Substitutions in a minibinder and their predicted effects on the interface

The target was the ABC-type glycine betaine transport system substrate-binding domain-containing protein from Actinomycetaceae.

Target sequence: MSLKRVFGAALAVGLTASLAACGGSSSFEEGEASKPAEDAIVIGSSNYYSNEIIAEIYAQALEAEGFTVKRDFKIGAREVLNKEMEDGSIDVRPEYTGPLLQFWNPDNQVTGKDAIYEELKKTTPQGFQVLDQAEATDQDSYVVSRKFSEENGITSLADLKNYDGKLVVAGSSEFENRPNGPKGLKKHYGVDVDFTPIEDKGGPLTVKALLDGDVQLANIFSASPDIKMNDLVVLDDPQGMFLSSHVVPLTVADLDPKAVEVLNKVQAKLSADGLLDLNVRSAQDQVSADVIARDWIAQNL

Starting minibinder sequence: QDITPVGKVWQAVQANPGADPSDFEAPFRNLSTSDLERLLLRLEAAQHHGDDYADKIELARKILKERS

The predicted pose of the binder on its target:
Amino acid sequence: MSLKRVFGAALAVGLTASLAACGGSSSFEEGEASKPAEDAIVIGSSNYYSNEIIAEIYAQALEAEGFTVKRDFKIGAREVLNKEMEDGSIDVRPEYTGPLLQFWNPDNQVTGKDAIYEELKKTTPQGFQVLDQAEATDQDSYVVSRKFSEENGITSLADLKNYDGKLVVAGSSEFENRPNGPKGLKKHYGVDVDFTPIEDKGGPLTVKALLDGDVQLANIFSASPDIKMNDLVVLDDPQGMFLSSHVVPLTVADLDPKAVEVLNKVQAKLSADGLLDLNVRSAQDQVSADVIARDWIAQNL
Amino acid sequence: QDITPVGKVWQAVQANPGADPSDFEAPFRNLSTSDLERLLLRLEAAQHHGDDYADKIELARKILKERS
């Protein structure tokens, strides 16, 4: 609950006509110790469709526990959404651990799921907090076909050094030059690869190259619905070569403790496979976020 | 249904990017100054990333200037 709302606009201009006429808008605010006006928890999302689905899950989970919620979704990129939250307009938003840490500290050197989460908690600005990280991720990954994985016993990037054949990676030309691209495979896992540039951001042509065997690995985001739709396998990254990116709620620090508990219940149930299922329903079946969230809550909470 | 006032206007703008700015005169004017400033920030950021909201940006700036 924001205590600043009552006095931010009304009392500062108390001698204007608006003070006497509005009367604190919905009620007299002089008896604030009495039953206060209901404060809504404002939930924001970025313009990323998967972020909106998670935000709607937060909204409905809170509403199911008796909280009043207002939605402000598809606001834009992180920098715009963050500005609005800093200005007090947004109380809760779904975020991703590694990218959020990197947003606040571009020089971050910390790697790995739990180390990034602990560093993120230390880096979070005063007045805000991150809640529990989910097992669900949305991050860069290396992906193989299930056939390739099963035939060669490859489920981790660490397994790749034992493969005797040629390894070819599909990804954008920009990915080829990243520290976590082919150079990263050599540095962290001792693996030499060839590279085939495909500029569809892990889309249909990249997936086809994997399924046809033209490449063995591809750079595809771990939450891409194509993983589930095409029975692909995300390889484990035990050395944390990719920036770890788990779903977390970012909230105002003074959020009602009961709301915090509700959001953490959601986080505890949000698995990697579950997030993929949500994204498939949106991308393939064109189901709206509110229906997806309703069904997920019924099944998991 | 339980959407913020700025959120409703923003959804309408995104749904109809080519709509005549006159369709947004009343919706923009009905926003508080702080919400209209938030809307302008979103429009400007989207335009910087390649969307075309120049006419809605001009409308929002006009209304904000009238209020200043």

All structures and outcomes were computed rather than measured, each effect being judged by comparing predicted interfaces.

The first step was Q14I/R38H. In the binder, Gln14 (helix 1) grazed target Lys74, while Arg38 (helix 3) formed salt bridges with target Asp72 and Glu84 and a hydrogen bond to Ser89. Predicted binding was essentially unchanged, and the starting design remained the parent sequence. The binder had relocated, however, with Ile14 against target Glu199, Asp200 and Lys201, and His38 near target Ala283 and Gln286. The tie therefore did not show that histidine could replace arginine at the original site.

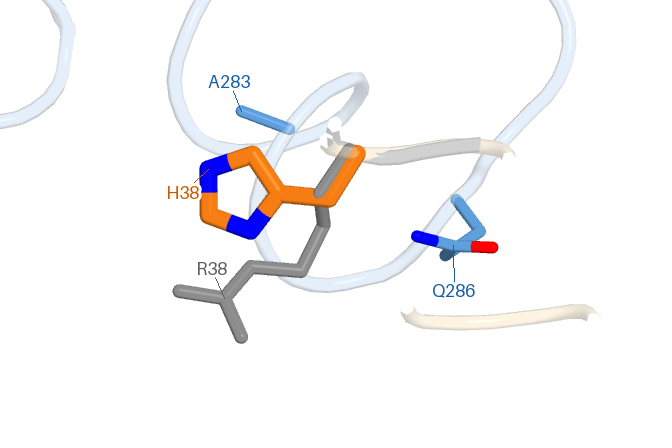
R38H near target Ala283 and Gln286, with the old side chain superposed in gray, the new one in orange and target residues in blue. Here and below, any dashes link polar atoms that lie close in one sampled model; only those that persist from model to model count as bonds in the text.

Next came W10R/H49N. Binder Trp10 (helix 1) hydrogen-bonded to the target backbone at Lys74 and Ile75, and binder His49 (helix 3) lightly contacted target Glu79. The variant was a much poorer predicted binder and could not be placed reliably on the target. Loss of the indole's backbone contact was a plausible cause, although neither substitution was tested alone.

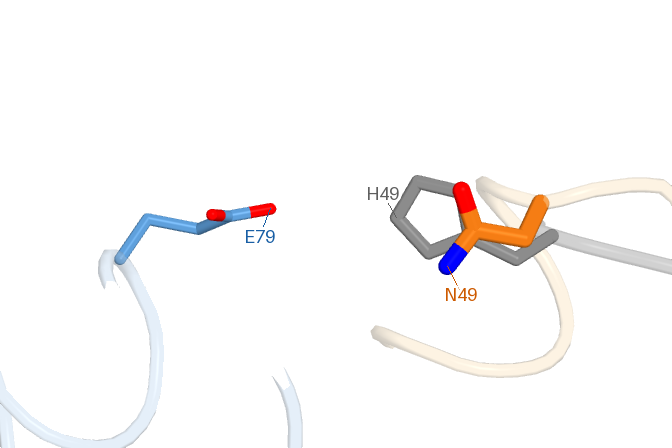
H49N beside target Glu79, with the variant overlaid on the earlier pose.

G7R added a long, charged side chain to helix 1, where Gly7 had just reached target Asp72. The modelled interface deteriorated. In a shifted pose, Arg7 hydrogen-bonded to target Asn105, lay against Pro106 and paired with Asp107, while binder His49 and Asp51 gained contacts with target Asp138 and Arg78, respectively. Arginine may have been too large for the original arrangement.

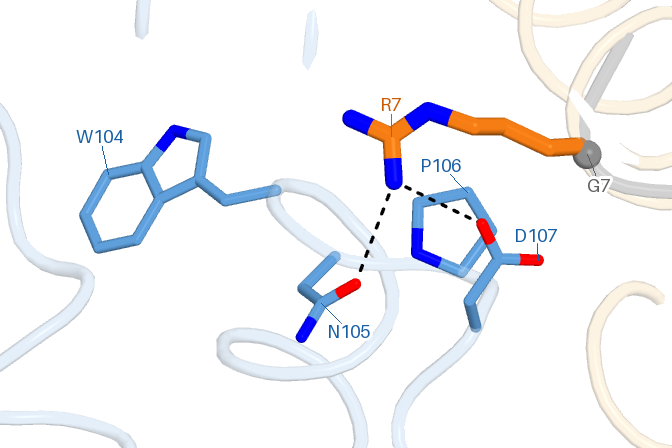
G7R with target Trp104, Asn105, Pro106 and Asp107.

R38M/R42H replaced two helix 3 arginines, each salt-bridged to target Asp72 and Glu84; Arg42 also rested against target Ile75. The result was a poorer predicted binder. It docked differently, with Met38 only brushing target Ala283 and Gln286, and His42 target Pro204 and Asp226. Two largely neutral side chains probably could not complement the acidic pair.

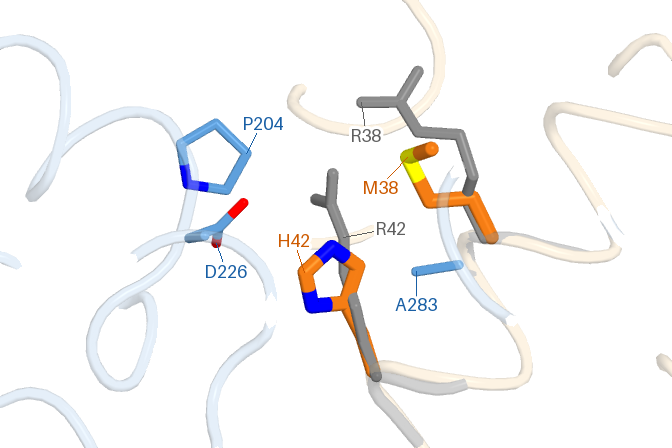
R38M/R42H with target Pro204, Asp226 and Ala283.

R42A alone truncated the arginine that joined target Asp72, Glu84 and Ile75. The modelled interface deteriorated sharply. The binder adopted another pose, in which Ala42 had no consistent partner. Arg38 by itself thus seemed insufficient to hold the site without the charge and long aliphatic stem of Arg42.

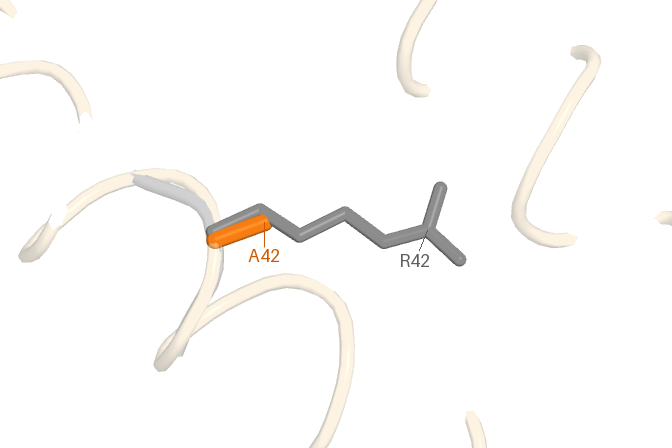
R42A, with no target residue close enough to draw.

In D2L/L41F, the binder residues replaced were Asp2, whose loop backbone hydrogen-bonded to that of target Arg71, and Leu41 (helix 3), which lay against target Val80 and Lys83. This was a far poorer predicted binder. The pose moved, leaving Leu2 unengaged and Phe41 against target Tyr49, Ser282 and Ala283. Either a hydrophobic residue in polar surroundings or the added bulk at position 41 could have been responsible.

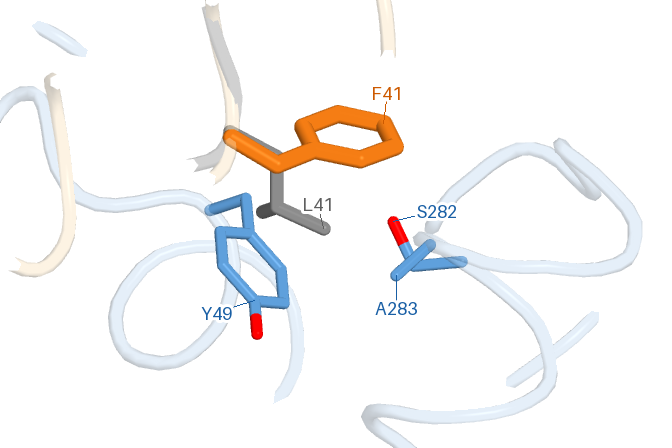
L41F with target Tyr49, Ser282 and Ala283.

The following step, A15E, altered a helix 1 alanine that made no persistent contact with the target. The modelled interface improved, and the variant became the parent sequence. The pose adjusted, but Glu15 likewise found no partner, so the contacts did not explain the gain.

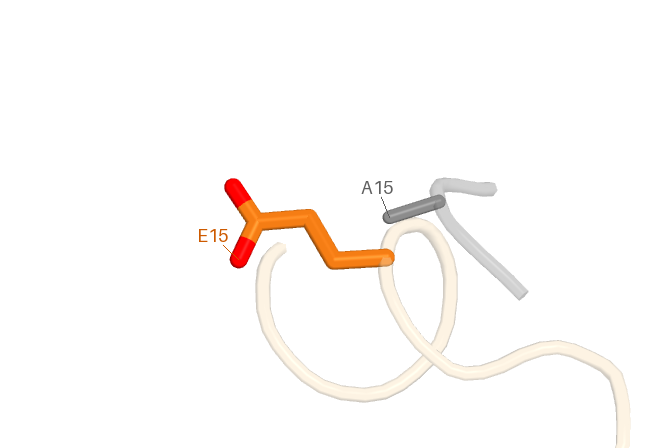
A15E, with no target residue within drawing distance.

N30K/R67D changed Asn30 (helix 2) and Arg67 (helix 4), neither of which consistently touched the target. The variant was a better predicted binder, and both substitutions joined A15E in the parent sequence. The new residues also stayed out of contact, but the pose shifted and binder Asp2 no longer lay close to target Glu63. Relief of that like-charge repulsion may have contributed.

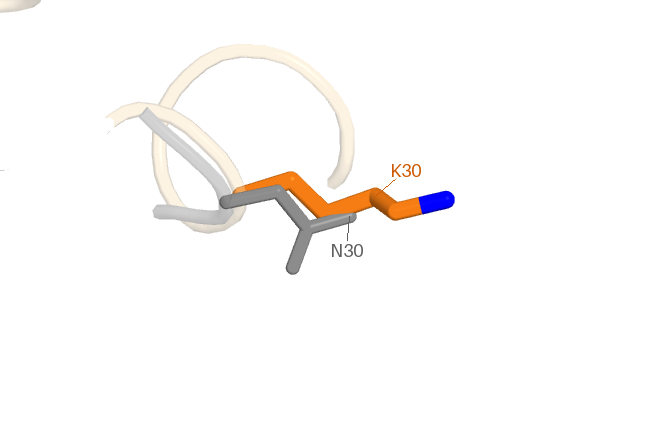
N30K, with no target residue near enough to show.

I3R/T4V fell in the binder's N-terminal loop. Ile3 leaned on target Arg71, while Thr4 paired with the backbone of that residue and hydrogen-bonded to target Asp72. The modelled interface deteriorated. Neither new residue held a contact in the displaced pose; binder Arg38 lost its packing with target Glu84 and its hydrogen bond to Ser89, and binder Leu41 left target Lys83. Valine lacks the threonine hydroxyl, and Arg3 might have been repelled by target Arg71, so either could have loosened the loop.

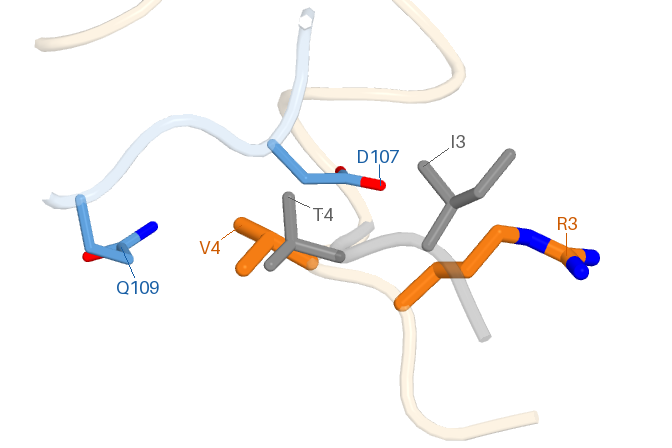
I3R/T4V with target Asp107 and Gln109.

V6I enlarged a helix 1 valine in marginal contact with target Asp72. Predicted binding stayed about level, and the parent sequence was retained. Ile6 made the same glancing contact, suggesting that the extra methyl group offered little. A shift in pose removed the hydrogen bond from binder Thr4 to target Asp72 and the contact of binder Leu41 with target Lys83, apparently at little cost.

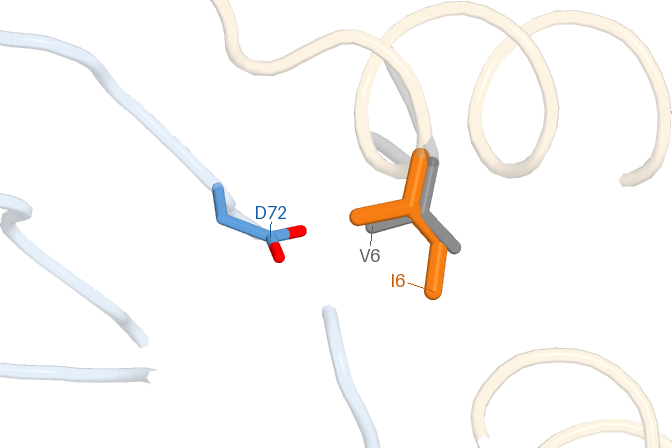
V6I beside target Asp72.

W10F/A45W replaced binder Trp10, then hydrogen-bonded to the backbone of target Lys74, and Ala45 of helix 3, which skimmed target Val80. A much poorer predicted binder resulted. It sat elsewhere, with Phe10 against target Gln102 and Pro106, and Trp45 hydrogen-bonded to target Asp140 and touching Phe221 and Leu243. A phenyl ring cannot donate the indole's hydrogen bond, and Trp45 may have crowded the original site; the two effects were not separated.

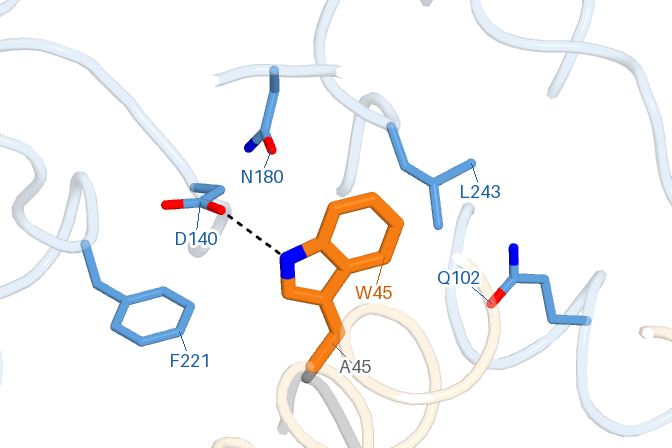
A45W with target Gln102, Asp140, Asn180, Phe221 and Leu243.

The next step was D2N/S34K. Binder Asp2 lay against target Lys70 and paired with the Arg71 backbone, while binder Ser34 (helix 3) faintly contacted target Met1. The modelled interface improved, and both substitutions entered the parent sequence. Asn2 kept the backbone pairing and hydrogen-bonded to target Glu63, and Lys34 bonded to the backbone of target Asp87, although binder Gln1 lost its contacts with target Glu56 and Arg71. An amide can donate a hydrogen bond to a carboxylate that aspartate would repel, and lysine reaches farther than serine, so either or both may have helped.

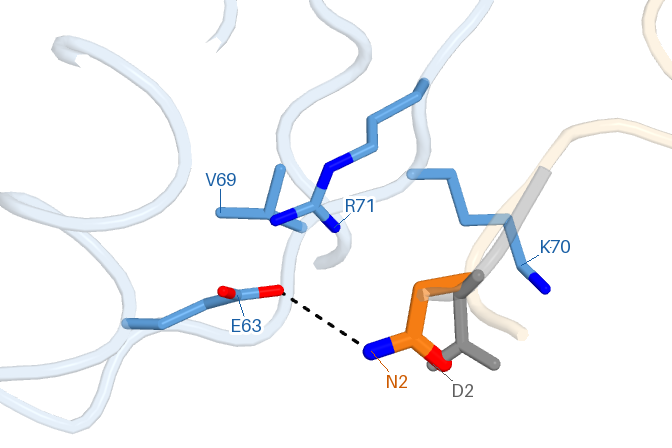
D2N with target Glu63, Val69, Lys70 and Arg71.

I3Y/P5Y put tyrosines in place of binder Ile3, which rested on target Arg71, and Pro5, a helix 1 residue without a regular partner. The modelled interface was about as good as before, and the substitutions were not kept. Tyr3 preserved the Arg71 contact and Tyr5 met target Phe28, but the pose moved and binder Gln14 lost a hydrogen bond to the backbone of target Lys74. Gain and loss may have cancelled.

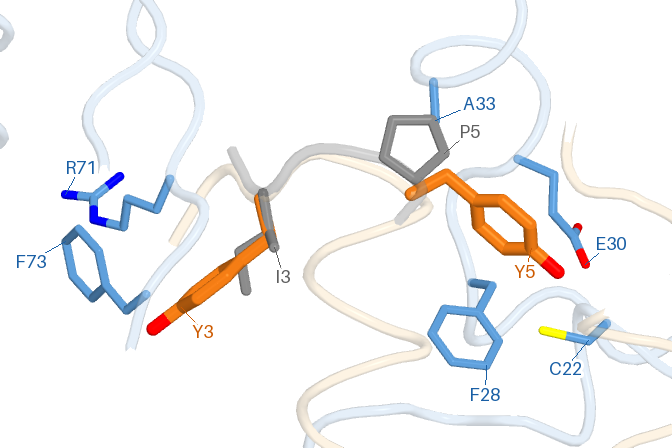
I3Y/P5Y with target residues including Phe28, Arg71 and Phe73.

R38F exchanged the helix 3 arginine that engaged target Asp72, Glu84 and Ser89 for an aromatic residue. The variant was a poorer predicted binder. It took a different pose, with no lasting contact from Phe38. The pose had also changed in the variants carrying histidine or methionine here, which suggested that the original site depended on the arginine's charge and reach.

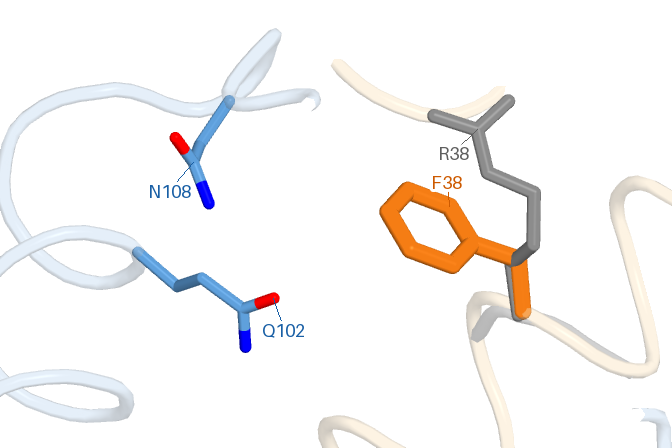
R38F with target Gln102 and Asn108.

N2W/K34H replaced binder Asn2, bonded to target Glu63 and the Arg71 backbone, and binder Lys34, bonded to the backbone of target Asp87. The modelled interface deteriorated severely. In the new arrangement Trp2 had no stable partner, and His34 touched target Gln286 and made a backbone hydrogen bond with it. A bulky ring in the loop, a shorter and mostly neutral residue at position 34, or both probably disrupted the earlier polar contacts.

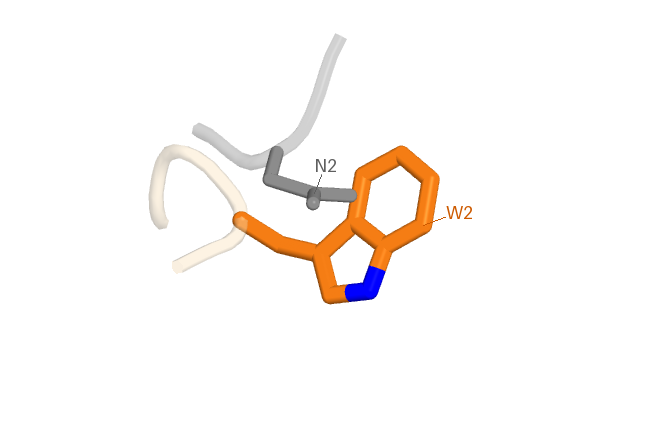
N2W, with no target residue in drawing range.

The best design overall carried D2N/A15E/N30K/S34K/R67D. It was a far better predicted binder than the starting design, and its interface was modelled with confidence.

Final sequence: QNITPVGKVWQAVQENPGADPSDFEAPFRKLSTKDLERLLLRLEAAQHHGDDYADKIELARKILKEDS

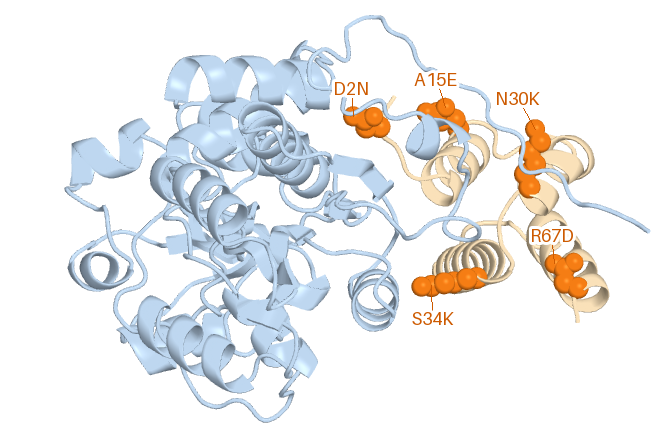
The final complex, with the target in pale blue, the binder in pale orange and side chains that differ from the start as orange spheres.

Taken together, the predictions favored arginines at binder positions 38 and 42, both paired with target Asp72 and Glu84 and each supported by a single-substitution step. They also favored an N-terminal loop joined to the backbone of target Arg71 through positions 2 and 4, with a neutral amide at 2 facing target Glu63, a packing residue such as isoleucine at 3, and threonine at 4. Binder Trp10 and Gln14 supplied hydrogen bonds to the backbone of target Lys74, with the indole also resting on Ile75, and binder Lys34 reached the backbone of target Asp87. Support for these positions came from paired substitutions and modelled contacts, while binder Glu15, Lys30 and Asp67 accompanied gains without direct contact. The predictions disfavored arginine at 7, most variants lacking Arg38 or Arg42, and combinations that removed Trp10 or placed larger hydrophobic residues at 2, 41 or 45. New contacts elsewhere on the target never produced a better predicted binder.